Biochemist: A glycine, with no side chain to cover its backbone, lies in the site this nanobody faces on a lipoyl-binding domain-containing protein from Alicyclobacillaceae.

The target is: MDVVLPPLGEHVEACVLTQWLKQVGEVVAMDEPLVEVTTDKVTVEVPAECAGVIRELLVQPGDTVRPGQVICRIDPAGIR

The starting binder is: EVQLVESGGGLVQAGGSLRLSCVASGITIKNDNMAWYRQPPGNERDWVATIAEDFTFDADSVKGRFTVSRDNAKNTLYLQMNSLEPEDTATYYCWDQRNRIWGQGTLVTVSS

Predicted complex (target, then binder):
């Protein structure tokens, strides 16, 4: 399942991914802090939109990301 | 107070099998999310497999060849490794998510 960067508020078109708060292979719960991003003014934690095991981190710290961009892949736990 | 100790590594020829064990002390692993990772010589640590409750998840590179399991009565996590390839050569680490604790690792060397 592809996880996208959600809208981060008014006037935010891009931000920098500053660090991942989870590692590949780690189980994450819905709403658990997943990644830290920095806009031109603030740093925020973005929660996970689904639960599961993180299979891929597609963006490296320091990269520019935009709302709607796929940033990681999660394998959902509940159906399997 | 929490400790994970891996064992079962060694030298094996390509196509062979090994079973790794990770014995936990100071915690009960029954309900923990746990995983195996490996670090090939000179490379970064890579995810291998995760067990959560009765569900297991495998990295694509080991799918169909490795099986993670646990024995709650023995407080032990296992990794069954079949059809070993030279690319599987690495130090294998056990990891407990709740406590964020790593074991010290066990070396697996696969020769051709």
């Amino acid at each position: 399942m592809d996880v996208v960067l959600p809208p981060l508020g008014e006037h935010v078109e891009a931000c920098v991914l500053t660090q991942w708060l989870k590692q590949v292979g780690e189980v994450v719960a819905m709403d658990e802090p997943l990644v830290e991003v920095t806009t031109d003014k603030v740093t925020v934690e973005v929660p996970a939109e689904c639960a599961g095991v993180i299979r891929e981190l597609l963006v490296q710290p320091g990269d520019t990301v935009r709302p709607g961009q796929v940033i990681c892949r999660i394998d959902p736990a509940g159906i399997r | 107070e929490v400790q994970l100790v891996e064992s079962g590594g060694g030298l094996v020829q390509a196509g062979g099998s090994l079973r790794l064990s990770c014995v936990a002390s100071g915690i009960t692993i029954k309900n923990d999310n746990m995983a195996w990772y490996r670090q090939p010589p000179g490379n970064e640590r890579d995810w291998v497999a995760t067990i959560a409750e009765d569900f297991t998840f495998d990295a694509d590179s080991v799918k169909g060849r490795f099986t993670v399991s646990r024995d709650n009565a023995k407080n032990t996590l296992y990794l069954q490794m079949n059809s070993l390839e030279p690319e599987d050569t690495a130090t294998y680490y056990c990891w407990d998510q709740r406590n964020r604790i790593w074991g010290q690792g066990t070396l697996v060397t696969v020769s051709s």

Numbering runs sequentially along each chain, without an antibody scheme. How do the two meet?

Structural biologist: Every structure and outcome here is a computed prediction, not a measurement. That glycine is the target's Gly25, and the binder's Thr50 hydrogen-bonds to its backbone. From the binder's framework, Trp47 rests on Val24, Gly25, Val53 and Arg55, Tyr37 bonds to Gln23 and the Val24 backbone, and Asp60 forms a salt bridge with Arg55. CDR3 meets the target's Glu26 and Val27, while CDR2 reaches Asp75 and Ala77.

Biochemist: Call the best design so far the template. What does editing its tryptophan 95 to tyrosine, in CDR3, do?

Structural biologist: The candidate comes out about level, so the template stays. Tyrosine lies against the target's Glu26 as tryptophan does and adds a hydrogen bond to it, but the binder's Tyr37 loses its bond to Gln23. The two may cancel.

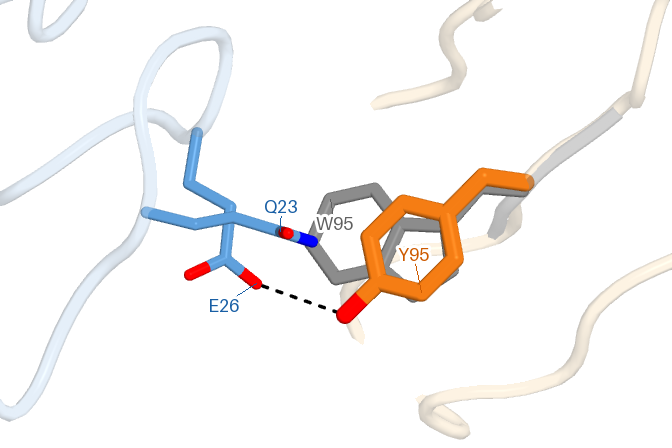
Tryptophan 95 to tyrosine, with the old side chain gray, the new one orange and the target's Gln23 and Glu26 blue. The close-ups each come from a single predicted structure, whose polar contacts are dashed; the discussion ignores those that don't recur across predictions.

Biochemist: And threonine 50 to arginine, in CDR2?

Structural biologist: It underperforms badly in silico, with no reliable binding position. Threonine bonds to the target's Gly25 backbone at short range, where a long, charged side chain probably cannot fit.

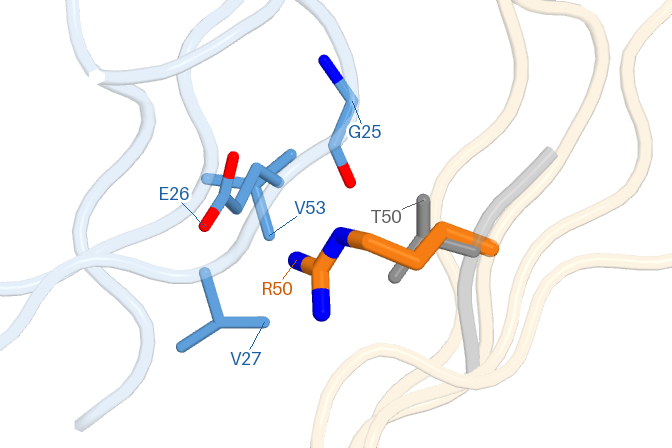
Threonine 50 to arginine, overlaid on the template's pose near the target's Gly25, Glu26, Val27 and Val53.

Biochemist: What about alanine 52 to tyrosine, also in CDR2?

Structural biologist: The modelled interaction gets weaker. Alanine only grazes the target's Val27. Tyrosine presses on Val27 and Ala77, but the binder's Phe57 loses Ala77, so the new ring may be displacing a useful neighbour.

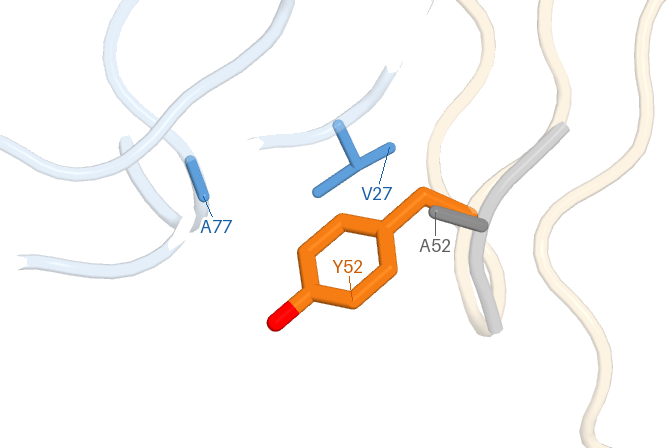
Alanine 52 to tyrosine, with the target's Val27 and Ala77.

Biochemist: In the same loop, phenylalanine 55 to aspartate?

Structural biologist: That candidate outperforms the template in silico and replaces it. Phenylalanine skims the target's Ala77 and Arg80, and aspartate skims Ala77 and Gly78, so contacts explain little. A mostly exposed position near an arginine may prefer an acid to a greasy ring.

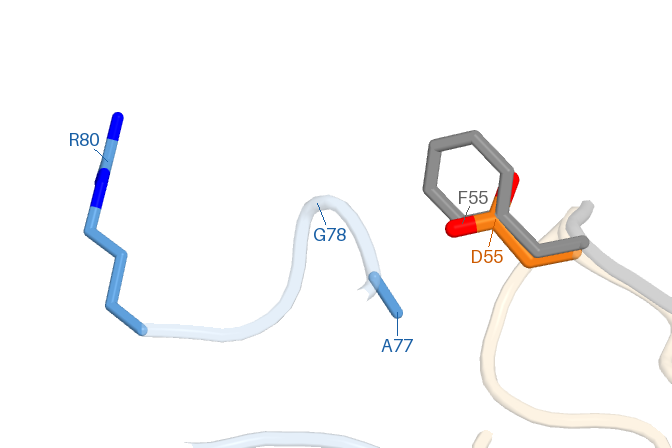
Phenylalanine 55 to aspartate, with the target's Ala77, Gly78 and Arg80.

Biochemist: How does glutamine 97 to arginine fare in CDR3?

Structural biologist: The modelled interaction gets much weaker, and the binder's placement is uncertain. Glutamine fits against the target's Glu26 and Val27 and bonds to the Val27 backbone. Arginine might pair with Glu26 in principle, but seems unable to replace that fit.

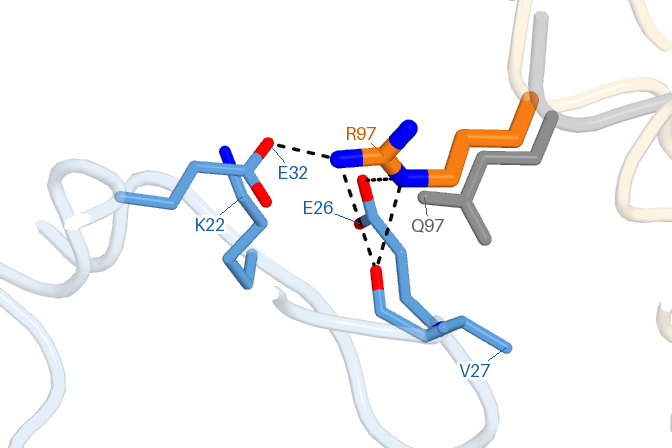
Glutamine 97 to arginine, with the target's Lys22, Glu26, Val27 and Glu32.

Biochemist: Suppose we combine asparagine 33 to leucine, in CDR1, with alanine 52 to tyrosine and glutamine 97 to glutamate?

Structural biologist: The candidate underperforms heavily in silico and finds no dependable pose. All three original residues touch the target's Val27, so crowding is plausible, as is repulsion between the new glutamate and the target's Glu26. No single edit can take the blame.

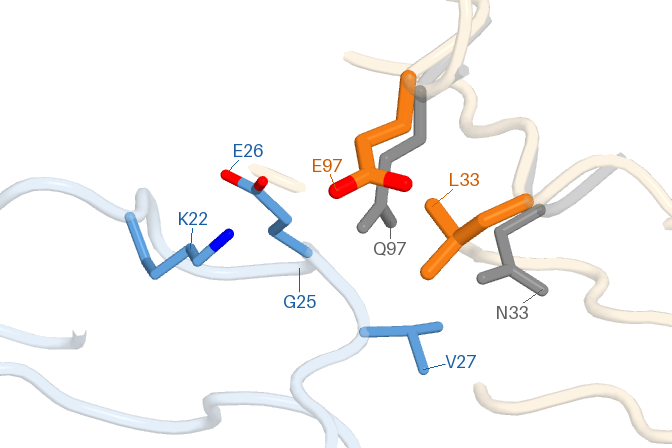
Glutamine 97 to glutamate and asparagine 33 to leucine, overlaid on the template's pose by the target's Lys22, Gly25, Glu26 and Val27.

Biochemist: And asparagine 33 to serine, phenylalanine 57 to tyrosine and glutamine 97 to aspartate?

Structural biologist: The modelled interaction is far weaker, again without a trustworthy pose. The edits alter both the binder's hold on Val27 and the CDR2 ring lying across Val53, Asp75 and Ala77. An acid beside the target's Glu26 is suspect, but the effects cannot be separated.

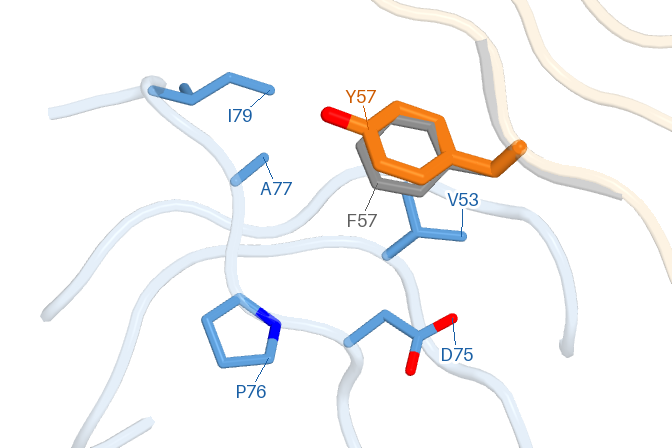
Phenylalanine 57 to tyrosine, overlaid on the template's pose by the target's Val53, Asp75, Ala77 and Ile79.

Biochemist: What happens with aspartate 58 to glycine, tryptophan 95 to leucine and glutamine 97 to phenylalanine?

Structural biologist: It underperforms in silico. Glycine keeps the backbone bond to the target's Arg55. Leucine only brushes Gln23, where tryptophan covers Gln23 and Glu26. Phenylalanine takes over those two but gives up Val27, and the binder's Phe57 trades Asp75 for Gly78. Any of these shifts could contribute.

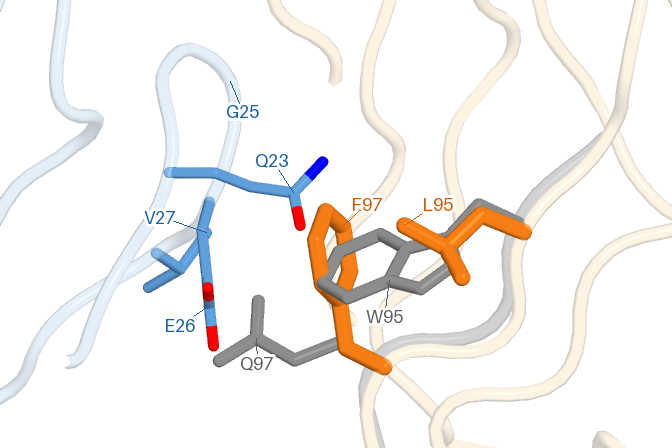
Glutamine 97 to phenylalanine and tryptophan 95 to leucine, with the target's Gln23, Gly25, Glu26 and Val27.

Biochemist: What of asparagine 33 to aspartate alone?

Structural biologist: The modelled interaction weakens sharply. The binder adopts a different pose, where aspartate leaves Val27, bonds to the target's Thr64 and forms a salt bridge with Arg66. Since the shape hardly changes, charge probably suits the original spot beside a valine poorly.

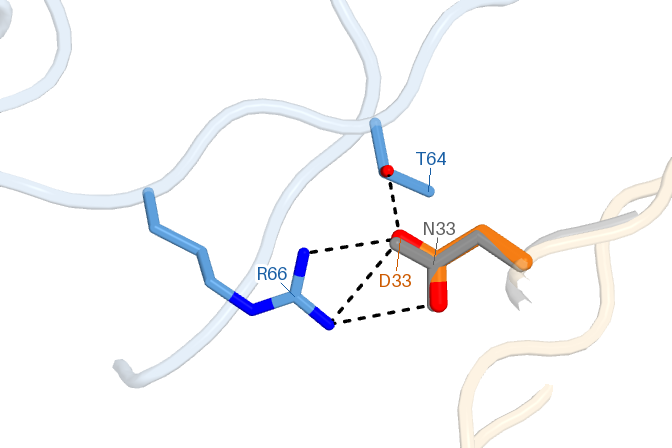
Asparagine 33 to aspartate, with the old binder overlaid on the new pose by the target's Thr64 and Arg66.

Biochemist: And asparagine 33 to phenylalanine?

Structural biologist: That underperforms by a wide margin in silico, with no settled pose. A hydrophobic ring might seem a natural partner for the target's Val27, but the position appears to want something both compact and neutral.

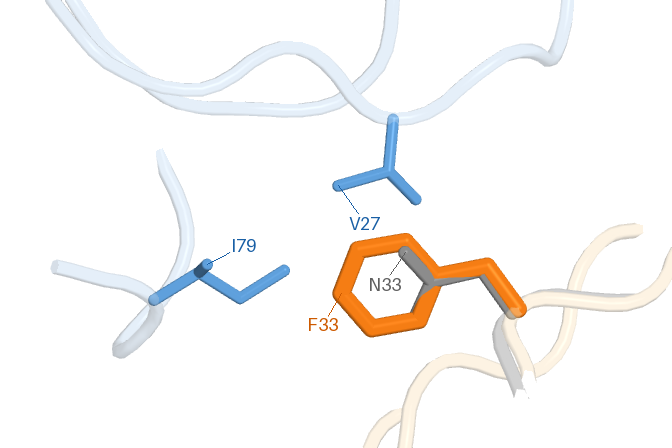
Asparagine 33 to phenylalanine, overlaid on the template's pose near the target's Val27 and Ile79.

Biochemist: Back in CDR2, threonine 50 to tyrosine?

Structural biologist: The modelled interaction becomes much weaker, and no convincing pose emerges. Tyrosine keeps a hydroxyl, but probably too far out to bond to the target's Gly25. As with arginine, size is the likely problem.

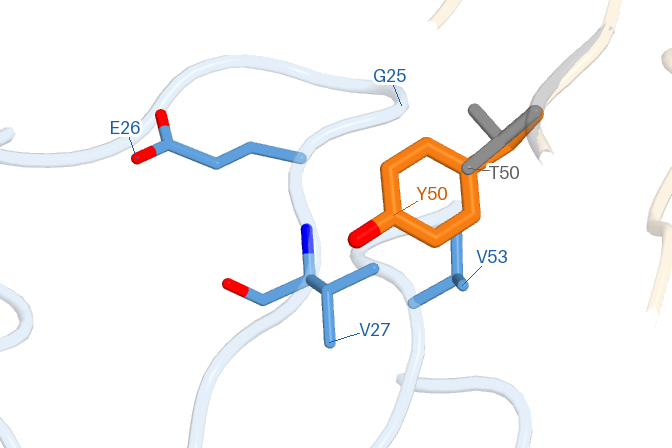
Threonine 50 to tyrosine, overlaid on the template's pose near the target's Gly25, Glu26, Val27 and Val53.

Biochemist: What does glutamine 97 to phenylalanine do by itself?

Structural biologist: It underperforms severely in silico. The ring sits on the target's Gly25 and Glu26 but cannot make glutamine's bond to the Val27 backbone. The binder's Trp95 also loses Glu26, and Phe57 loses Asp75. The earlier combination suffers less, perhaps because Leu95 leaves the ring more room.

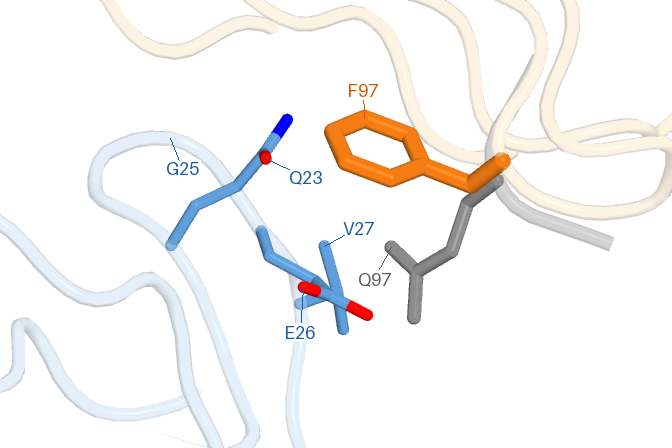
Glutamine 97 to phenylalanine, with the target's Gln23, Gly25, Glu26 and Val27.

Biochemist: And aspartate 58 to leucine, in CDR2?

Structural biologist: The modelled interaction gets stronger, making this the template. The backbone bond to the target's Arg55 persists, and the gains lie elsewhere. The binder's Thr50 now touches Val53, Asp55 forms a salt bridge with Arg80, and Thr56 bonds backbone to backbone with Ile79. Leucine may act indirectly, by settling the loop.

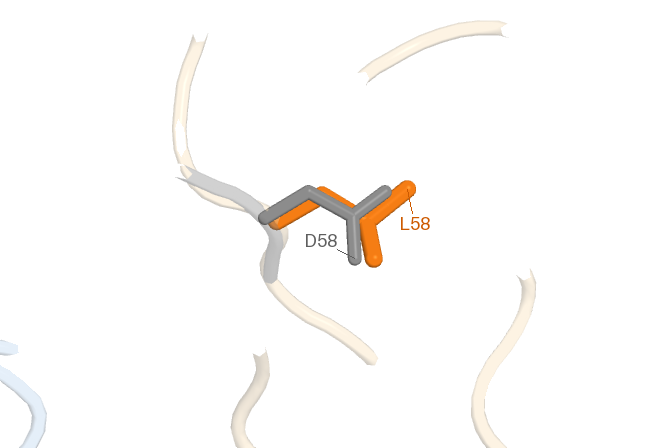
Aspartate 58 to leucine, with no target residue close enough to be drawn.

Biochemist: How about tryptophan 95 to lysine?

Structural biologist: The modelled interaction gets far weaker. Lysine forms a salt bridge with the target's Glu26, but the binder's Arg100 loses its own, and Tyr37 lets go of Gln23. A charge pair apparently cannot replace a ring spanning Gln23 and Glu26.

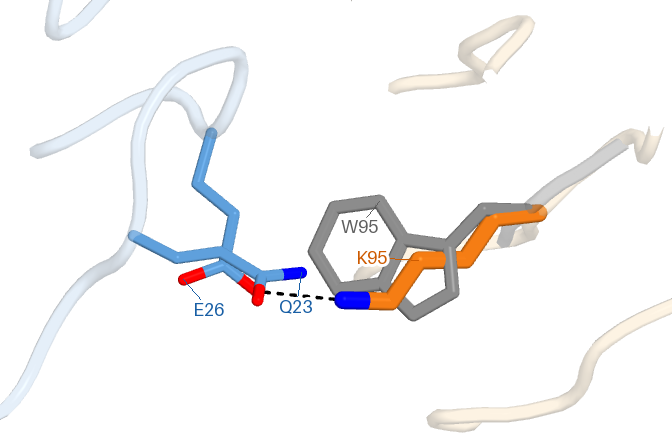
Tryptophan 95 to lysine, with the target's Gln23 and Glu26.

Biochemist: Then asparagine 31 to aspartate, in CDR1, with phenylalanine 57 to tryptophan and tryptophan 95 to tyrosine?

Structural biologist: This candidate outperforms in silico and becomes the template. Trp57 keeps phenylalanine's contacts and adds hydrogen bonds to the target's backbone at Asp75 and Ala77, which its ring NH makes possible. Tyr95 bonds to Gln23 and Glu26, while the binder's Tyr37 loses its Gln23 bond and Arg100 its salt bridge. Position 31 makes no lasting contact either way. Tyr95 alone is neutral in the starting design, which points toward Trp57 without isolating it.

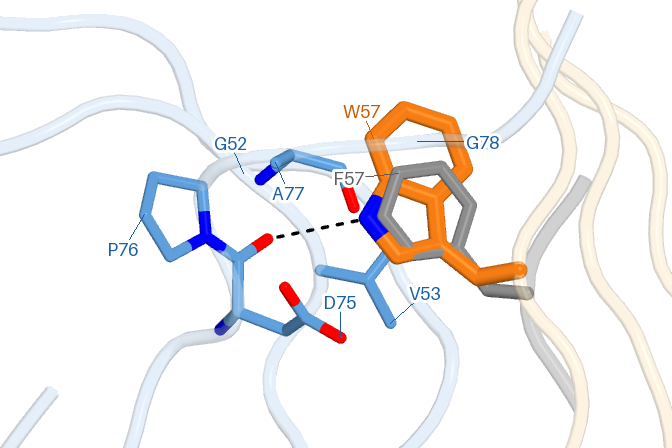
Phenylalanine 57 to tryptophan, with the target's Val53, Asp75, Ala77 and Gly78.

Biochemist: What about aspartate 55 to isoleucine, tryptophan 57 to phenylalanine and tyrosine 95 to tryptophan?

Structural biologist: The modelled interaction weakens greatly. Isoleucine leans on the target's Gly78, which aspartate only grazes, and the Tyr37 bond and Arg100 salt bridge return. But the hydrogen bonds from binder positions 57 and 95 disappear, Thr56 releases Ile79, and Thr50 leaves Val53. A looser CDR2 may be responsible, though the edits are entangled.

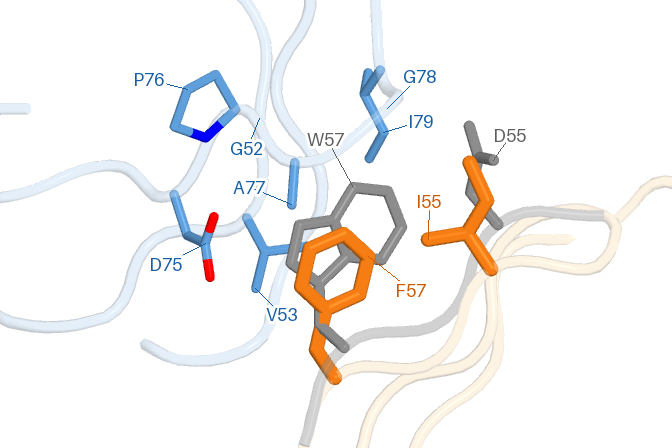
Tryptophan 57 to phenylalanine and aspartate 55 to isoleucine, with the target's Val53, Asp75, Ala77, Gly78 and Ile79.

Biochemist: And aspartate 54 to glutamine, in CDR2?

Structural biologist: The modelled interaction is essentially unchanged, and the template stays. Aspartate's salt bridge with the target's Arg80 gives way to glancing contact with Ile79 and Arg80. That bridge probably contributes little, as is common for exposed charge pairs.

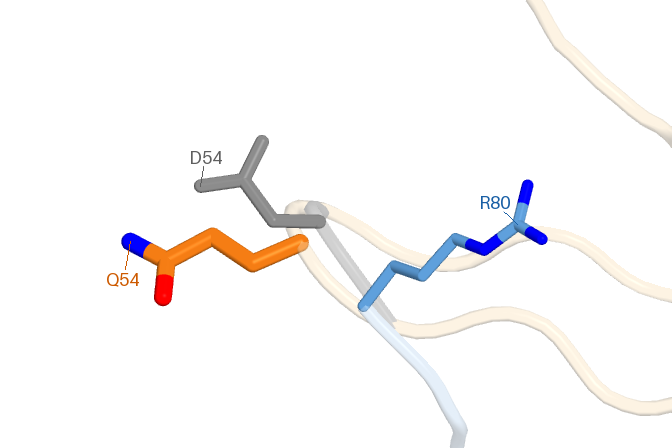
Aspartate 54 to glutamine, with the target's Arg80.

Biochemist: What comes of alanine 35 to glutamate, in CDR1, plus alanine 52 to isoleucine and alanine 59 to isoleucine?

Structural biologist: It underperforms drastically in silico, with no credible pose. These alanines lightly touch the target's Gly25, Val27 and Arg55, respectively. Larger side chains may hold the surfaces apart, though which matters most is unresolved.

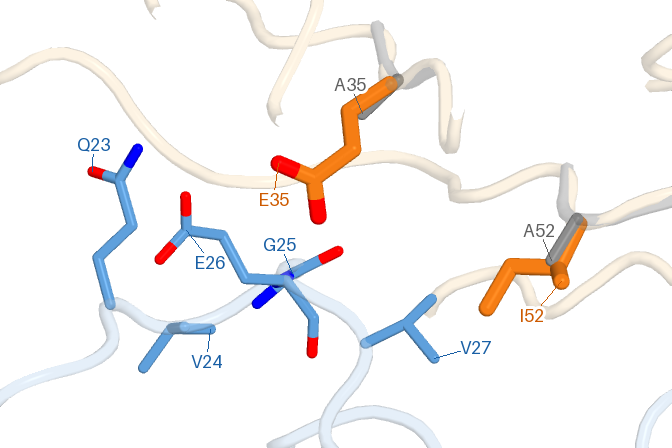
Alanine 52 to isoleucine and alanine 35 to glutamate, overlaid on the template's pose along the target's Gln23 to Val27.

Biochemist: Which design is best overall?

Structural biologist: The template carrying Asp31, Asp55, Trp57, Leu58 and Tyr95. It far outperforms the starting binder in silico, and its interface is predicted with confidence.

Its sequence is: EVQLVESGGGLVQAGGSLRLSCVASGITIKDDNMAWYRQPPGNERDWVATIAEDDTWLADSVKGRFTVSRDNAKNTLYLQMNSLEPEDTATYYCYDQRNRIWGQGTLVTVSS

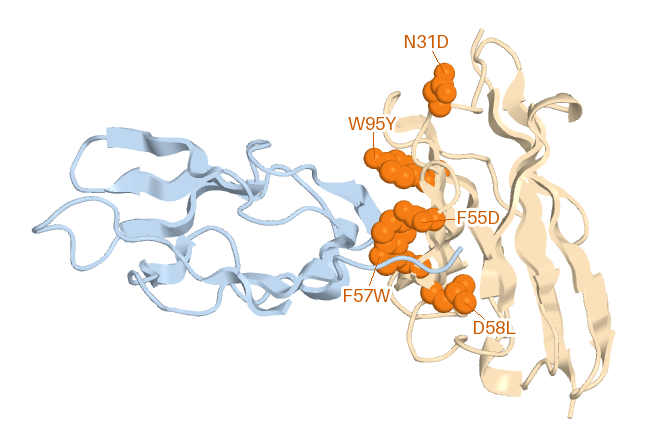
The final complex, with the target pale blue, the binder pale orange and the side chains that differ from the start as orange spheres.

Biochemist: So what does this target want from a binder?

Structural biologist: The predictions favor a close fit along the target's Gln23 to Val27, with hydrogen bonds to its backbone. That means a small hydroxyl-bearing residue at binder position 50, compact, neutral asparagine at 33, glutamine at 97 and an aromatic ring at 95. The binder's Tyr37, Trp47 and Asp60 hold Val24, Val53 and Arg55, although no edit tests them.

Along the target's Asp75 to Arg80, the favored design has tryptophan at binder position 57 for both packing and backbone bonds, with Thr56 holding Ile79. Aspartate is preferred to phenylalanine at 55, and leucine to aspartate at 58, while 54 tolerates glutamine. The predictions argue against bulk at 33, 50 and 52, an acid at 33, replacing Gln97, and trading the ring at 95 for a salt bridge.